Interviewer: The target is a nuclear transport factor 2 family protein from Alphaproteobacteria, possibly a single domain of it, and the binder is an antibody Fv.

Target sequence: MTGAPDEVAVRSLMKRYFDGLYHSDSTVLRSVFHDDLTYVNGTIGTYEHMGLEAYMTRIDARTPPATRGDPREEVIERVVFKGDQIGLVEARMTMMGRNYQDLLTLINTEDGWRVLTKVFSIVERKE

Starting design: VH: EVQLVQSGAEVKKPGSSVKVSCKASGGNTNLLIISWVRQAPGQGLEWMGGIDLLFDTTNYAQKFQGRVTITADESTSTAYMELSSLRSEDTAVYYCARIKVYRNNPEVASWGQGTLVTVSS VL: NFMLTQPHSVSESPGKTVTISCTRSSGSIGSNYVYWYQQRPGSAPTTVIYRNDKRSSGVPDRFSGSIDSSSNSASLTISGLKTEDEADYYCQSYDSSSKALVFGGGTKLTVL

Predicted starting complex, target first:
Amino acid sequence: MTGAPDEVAVRSLMKRYFDGLYHSDSTVLRSVFHDDLTYVNGTIGTYEHMGLEAYMTRIDARTPPATRGDPREEVIERVVFKGDQIGLVEARMTMMGRNYQDLLTLINTEDGWRVLTKVFSIVERKE
Amino acid sequence: EVQLVQSGAEVKKPGSSVKVSCKASGGNTNLLIISWVRQAPGQGLEWMGGIDLLFDTTNYAQKFQGRVTITADESTSTAYMELSSLRSEDTAVYYCARIKVYRNNPEVASWGQGTLVTVSS
Amino acid sequence: NFMLTQPHSVSESPGKTVTISCTRSSGSIGSNYVYWYQQRPGSAPTTVIYRNDKRSSGVPDRFSGSIDSSSNSASLTISGLKTEDEADYYCQSYDSSSKALVFGGGTKLTVL
């Protein structure tokens, strides 16, 4: 059964996730993602599927949003636990002028909670 | 269905520059990853470089490094390729290609119709 | 950095079978997927085989792709040749070290 320590741990994980992306910090992000990460951009018209190493290589090549002071908004919309071993996070963020909708699956490893899958899409804001 | 529509044919003098555009239209117009490929008359396909807007990166083939600049304007769903210091051997059809990534492998999802650039004195 | 080498031209009679080879110069052919494009004069390339051996939508089942690790090559095989198959054919793979799309030199297929 999950409890307050697991929710605290997952919210801390998500803070590292958001900060790692904003700073393009692959060291931080490797503490977030499982080694077997599946990364999927499901944006209609642009499908991307890659693993952790390919994703981190692209992160390392990116000029960090933080160096430009890009506006950021980050919201954890829902955290769901299925027992004490797996979970789901629904999140959204604004980064680099784009609006992201994230579906993240989690597993609880011997080293703590990790994101196993990241499926996201880029959406236009409604006016 | 996303279609890539490129700018019209151009005739250029040696030493000048050309900038070819590639606009996505129809369906979802998101141009996150674009490659440019050229084909000289009677020759094969030659990759020039590409841009990844999600990661804000560009990559160029070594042959074109220093002469090619690839950019994109996300608000207009348009990518650009500019080739400078043109020579007669740059006469070619220039294609843009929309890229998707399958299990770490970039692959072409769709091709533009091509833009003929003729470099002559 | 690797190159993909194709024969410059192949020819064969209608109804027969042709195989177009695509040999990788360094590293394993199996390290990245191989794609095959058909190009008719005046037109952009179109994909006929993707991810080594999968046919694109609308491509007849007489087109097939394969990988041969022992010769470090990919092959496009067209059986039951028709005159409409006459075109240029390119193989292509990805070089992850240079982050480049690598095309073969192209093969002109003549039917007859």

What does the site look like?

Designer: It spans strands, loops and helices. Target Thr43 to Thr46 form a loop leading into a strand, Tyr47 to Met50, followed by a helix carrying Tyr55, Arg58 and Ala61. Target Tyr39, Arg98 and Tyr100 add further strand surface. The antibody meets this site through its heavy chain. Numbering is sequential along each chain and follows no antibody scheme. All structures and binding outcomes here are computer predictions, not measurements.

Interviewer: The first trial is heavy L54G, in CDR-H2. What does removing the side chain do?

Designer: It is predicted to be neutral, so the start remains the running best. Heavy Leu54 rests against target Tyr100 and Phe120, whereas glycine only grazes target Met96, Arg98 and Tyr100. A backbone hydrogen bond from heavy Asn30 to target Thr46 also disappears. The leucine's packing seems to contribute little.

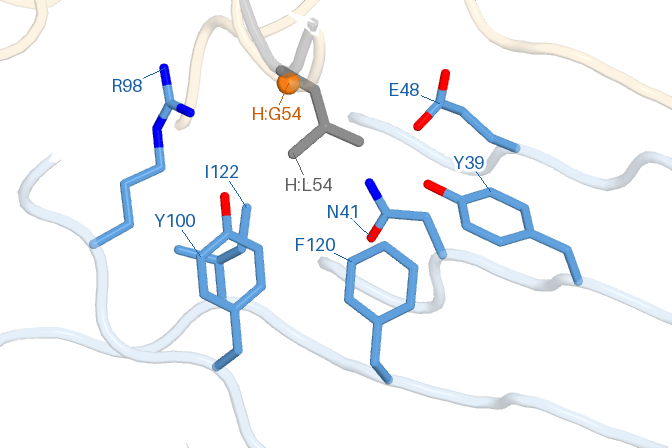
Heavy L54G is shown near target residues including Arg98, Tyr100 and Phe120, with the old side chain gray, the new residue orange and the target blue. Throughout, dashed lines are the polar contacts of just the one model drawn; the text goes by what most predictions agree on, which may be fewer bonds.

Interviewer: And a charge at that position, heavy L54R?

Designer: That ranks far lower and is dropped. The leucine's aromatic contacts give way to a complex that cannot be placed reliably. A long, positive side chain may fit poorly near target Arg58 and Arg98, but that is an inference.

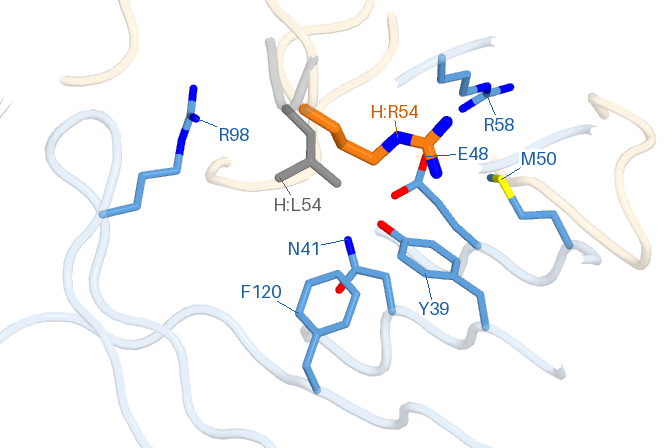
Heavy L54R is laid onto the earlier design's pose, near target Glu48, Arg58, Arg98 and Phe120.

Interviewer: How does heavy V101T fare, in CDR-H3?

Designer: It is computed to be unfavorable, so valine stays. Heavy Val101 pairs its backbone with those of target Tyr47 and His49 while leaning on target Glu48. With threonine, no dependable arrangement emerges. The two side chains are similar in shape, which suggests that trading a methyl for a hydroxyl is costly here.

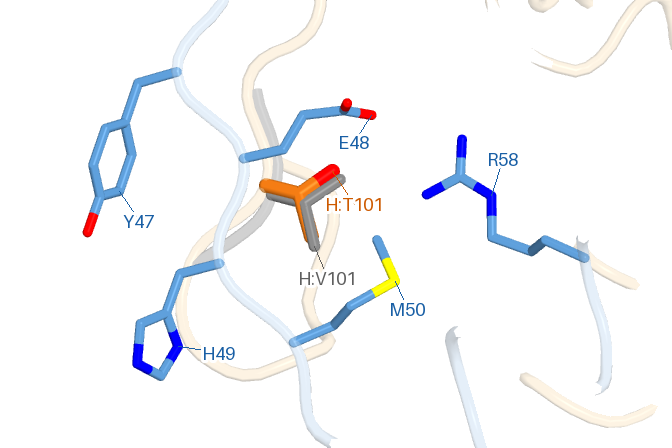
Heavy V101T is shown beside target Tyr47, Glu48 and His49.

Interviewer: What about heavy T57I, in CDR-H2?

Designer: It scores above the start and becomes the running best. Heavy Thr57 touches target Ala61, and isoleucine reaches target Arg58 as well. The larger nonpolar side chain probably covers the helix better, since arginine's stem offers hydrocarbon surface. The gain comes although heavy Asp52 loses its salt bridge to target Arg58, and heavy Asn30 loses contact with target Thr43 and Thr46.

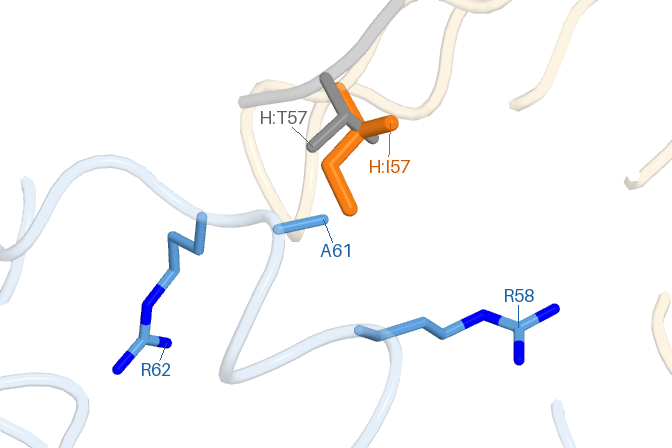
Heavy T57I is shown with target Arg58, Ala61 and Arg62.

Interviewer: What happens with heavy N28S, in CDR-H1?

Designer: This replacement is predicted to be beneficial and is carried forward. Heavy Asn28 hydrogen bonds to the backbone of target Ile44. Serine keeps that bond and adds one between the two backbones, while heavy Thr29 settles against target Thr43. A shorter side chain may let the loops approach more closely.

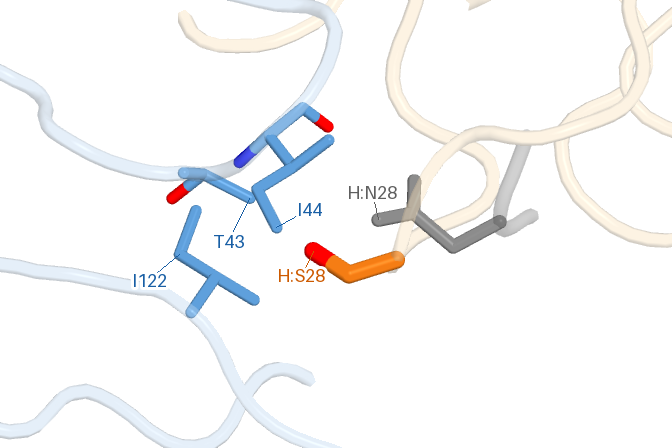
Heavy N28S is shown with target Thr43, Ile44 and Ile122.

Interviewer: Back in CDR-H2, how does heavy F55L compare?

Designer: It scores far below the running best and is set aside. Heavy Phe55 lies against target Tyr55 and Arg58, while the leucine variant has no trustworthy placement. A flat ring can pack with both tyrosine and arginine, and being hydrophobic is apparently not enough to stand in for it.

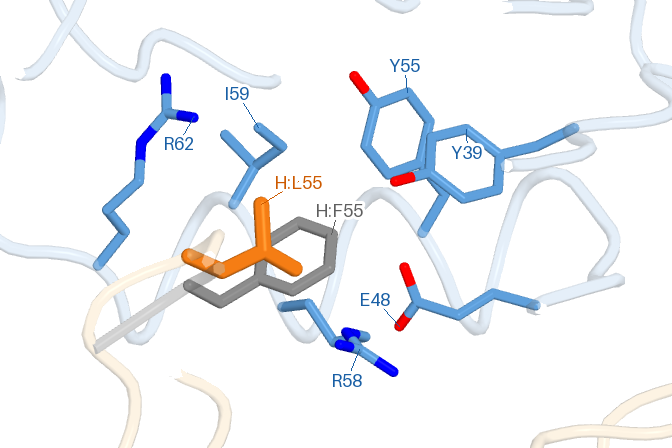
Heavy F55L is shown among target Tyr39, Tyr55, Arg58 and Ile59.

Interviewer: And heavy L53T, in the same loop?

Designer: It ranks about level, and leucine is retained. Either residue hydrogen bonds to target Arg98 through its own backbone, which may explain why the side chain matters little. Heavy Leu31 picks up a contact with target Thr46, to no evident advantage.

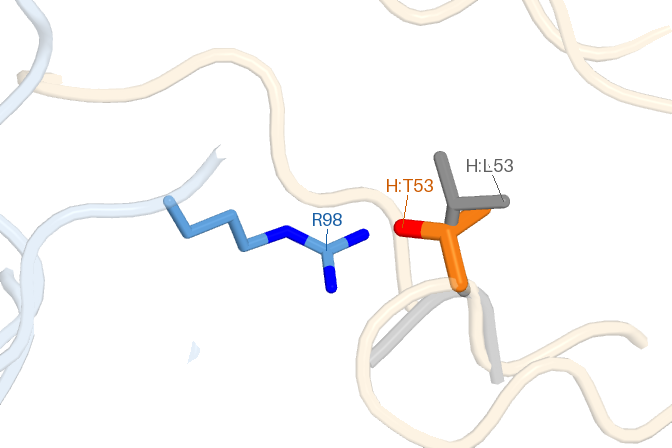
Heavy L53T is shown beside target Arg98.

Interviewer: What does an acid in CDR-H3 do, with heavy V101D?

Designer: It is predicted to be strongly deleterious and is not kept. Aspartate preserves the backbone bonds to target Tyr47 and His49 and forms a salt bridge with target Arg58, but valine's packing against target Glu48 is gone. The antibody also shifts. Heavy Ser28 loses its backbone pairing with target Ile44, heavy Thr29 leaves target Thr43, and heavy Leu31 leaves target Arg98. A negative charge beside target Glu48 plausibly costs more than the salt bridge returns.

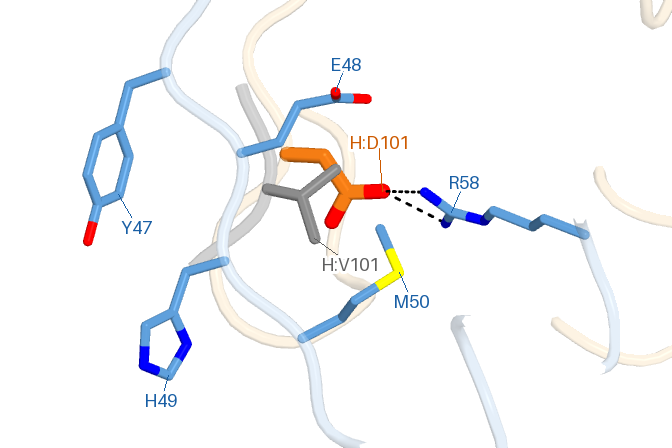
Heavy V101D is shown with target Tyr47, Glu48, His49 and Arg58.

Interviewer: What about the neighboring position, heavy K100R?

Designer: That trial is computed to be neutral, so lysine stays. Both side chains lie against target Tyr47. Each is long and positively charged, and the ring seems equally well served by either.

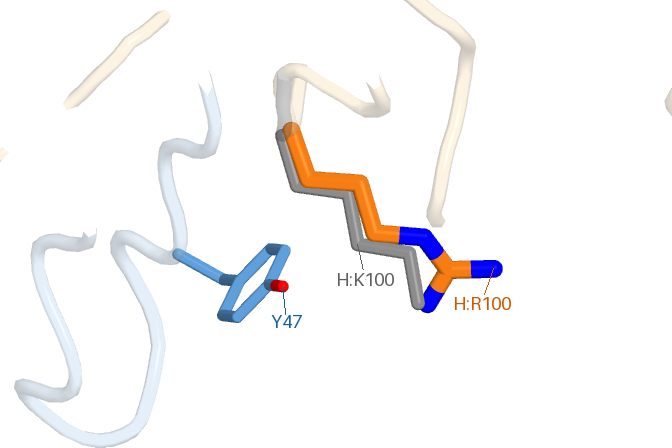
Heavy K100R is shown beside target Tyr47.

Interviewer: How does heavy L54I fare in CDR-H2?

Designer: It ranks higher and becomes the running best. Going into this trial, heavy Leu54 touches target Tyr100 and makes a backbone hydrogen bond to target Arg98. Isoleucine sits against target Glu48 instead, and heavy Phe55 gains a contact with target Tyr39. Since glycine matches leucine here, bulk alone is an unlikely explanation. Branching near the backbone may help position the neighboring ring.

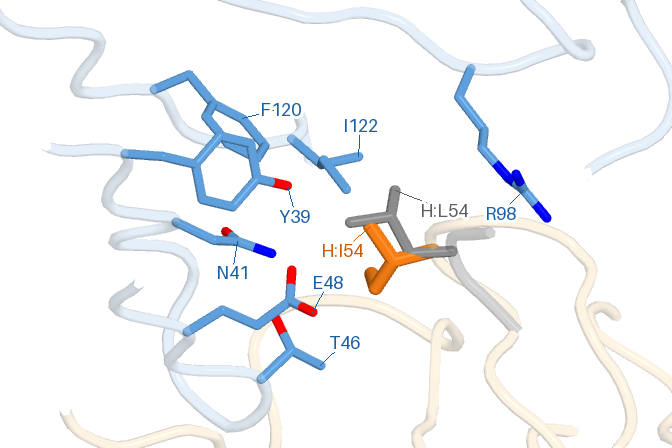
Heavy L54I is shown among target Tyr39, Glu48, Arg98 and Phe120.

Interviewer: What if that ring becomes an acid, heavy F55E?

Designer: The replacement is computed to be unfavorable, and phenylalanine stays. The ring contacts target Tyr39, Tyr55 and Arg58. Glutamate gives up both tyrosines, lying along target Arg58 and Arg62 and forming salt bridges with them. Heavy Asp52 also regains its bridge to target Arg58 and escapes the like charge of target Glu48. These electrostatic gains may explain why glutamate loses less ground than leucine does, but they apparently cannot make up for the aromatic packing.

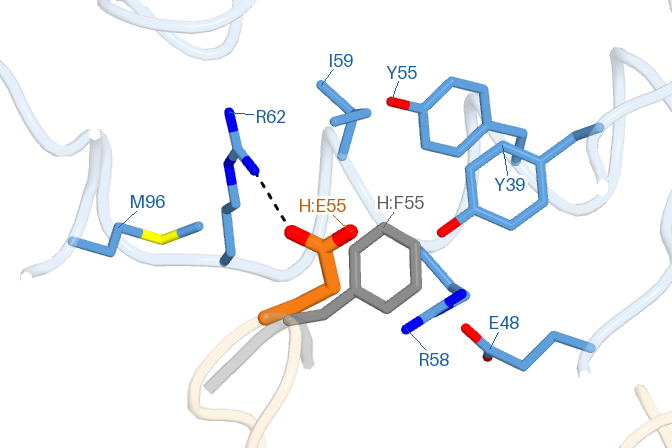
Heavy F55E is shown with target Tyr39, Tyr55, Arg58 and Arg62.

Interviewer: And heavy V101I, in CDR-H3?

Designer: It scores about the same as the running best, which keeps valine. Isoleucine holds the same backbone bonds and the contact with target Glu48, and also reaches target Met50. Heavy Ile54 gains a backbone hydrogen bond to target Arg98. Taken with threonine and aspartate, this suggests that nonpolar character matters here, while extra size adds little.

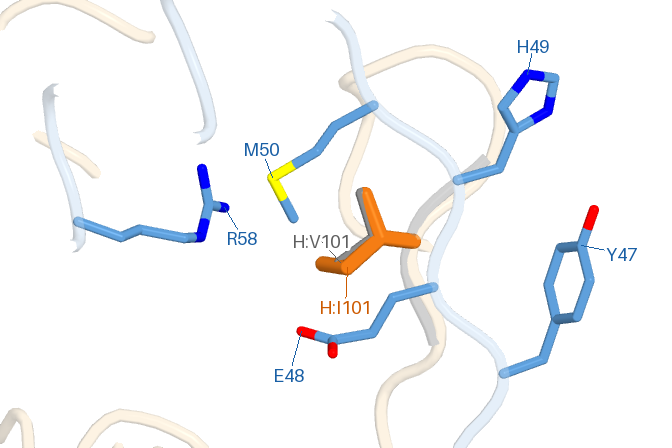
Heavy V101I is shown beside target Tyr47, Glu48, His49 and Met50.

Interviewer: What comes of heavy S28T, in CDR-H1?

Designer: It is predicted to be neutral, and serine remains. Both residues touch target Ile44 and hydrogen bond to its backbone, but threonine lacks the bond between the two backbones. That bond alone is therefore unlikely to explain serine's advantage over asparagine. A short, hydroxyl-bearing side chain may be what counts.

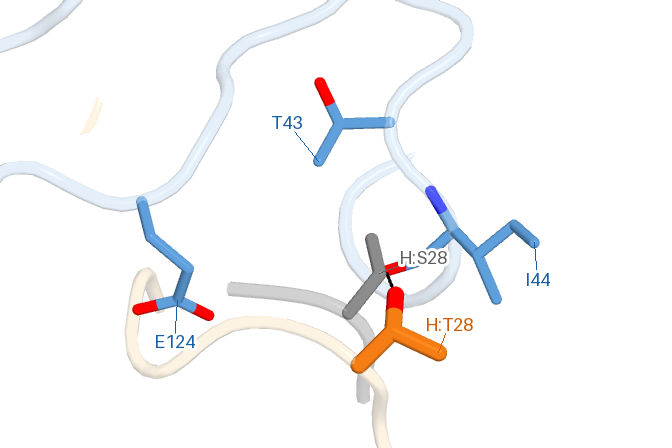
Heavy S28T is shown with target Thr43, Ile44 and Glu124.

Interviewer: And heavy I34L, further along CDR-H1?

Designer: It is computed to be favorable and is kept. Neither residue has a lasting contact with the target, so direct contacts do not explain the result. Elsewhere, heavy Thr29 gains hydrogen bonds with target Ile44 and Thr46, and heavy Asn104 trades packing against target Met50 for a hydrogen bond to target Arg58. Heavy Ser28 loses its packing and its side-chain hydrogen bond with target Ile44. Leucine may adjust the loops from within the antibody.

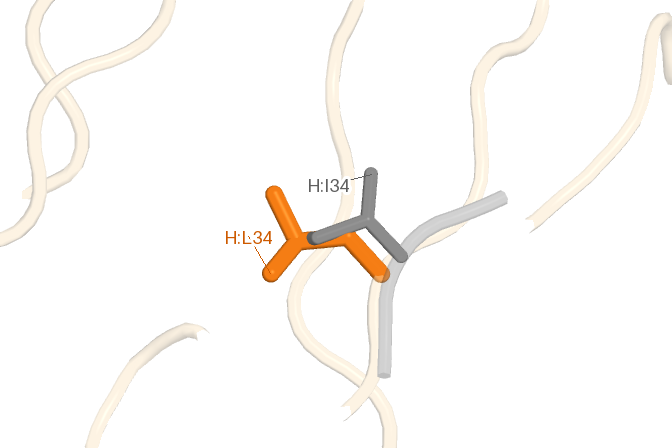
Heavy I34L is shown with no target residue near enough to be drawn.

Interviewer: Which design ranks highest overall?

Designer: The one carrying heavy N28S/I34L/L54I/T57I, with the light chain unchanged. It scores far above the start, and its interface is predicted with confidence.

Final design: VH: EVQLVQSGAEVKKPGSSVKVSCKASGGSTNLLILSWVRQAPGQGLEWMGGIDLIFDITNYAQKFQGRVTITADESTSTAYMELSSLRSEDTAVYYCARIKVYRNNPEVASWGQGTLVTVSS VL: NFMLTQPHSVSESPGKTVTISCTRSSGSIGSNYVYWYQQRPGSAPTTVIYRNDKRSSGVPDRFSGSIDSSSNSASLTISGLKTEDEADYYCQSYDSSSKALVFGGGTKLTVL

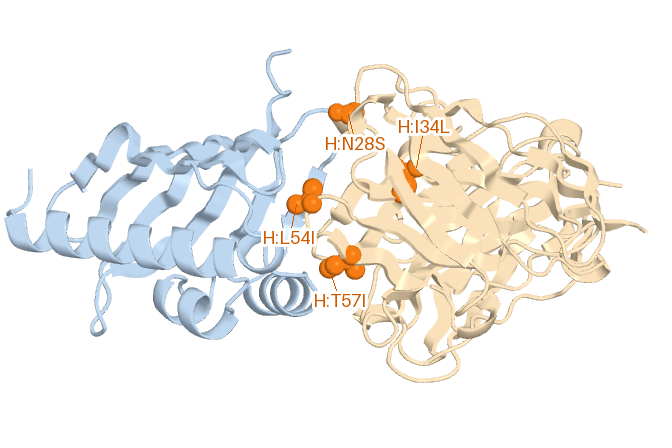
The whole final complex is shown with the target pale blue, the binder pale orange and the side chains that differ from the start as orange spheres.

Interviewer: So what does this target want from a binder?

Designer: The predictions favor backbone pairing along the target strand at Tyr47 and His49, supplied by heavy Val101, Arg103 and Asn104. Heavy position 101 suits valine or isoleucine, and heavy position 100 takes lysine or arginine against target Tyr47.

In CDR-H2, they favor an aromatic ring at heavy 55, against target Tyr39, Tyr55 and Arg58, with isoleucine at heavy 54 and 57. Heavy 53 works through its backbone and accepts leucine or threonine. In CDR-H1, they favor serine or threonine at heavy 28 and leucine at heavy 34, with heavy Thr29 holding the target loop. Modelled salt bridges join heavy Asp56 to target Arg68 and heavy Glu74 to target Arg98, though no trial tests their worth.

The predictions disfavor arginine at heavy 54, leucine or glutamate at heavy 55, and threonine or aspartate at heavy 101. At heavy 55 and 101, they favor keeping the nonpolar packing even when an acid would gain a salt bridge.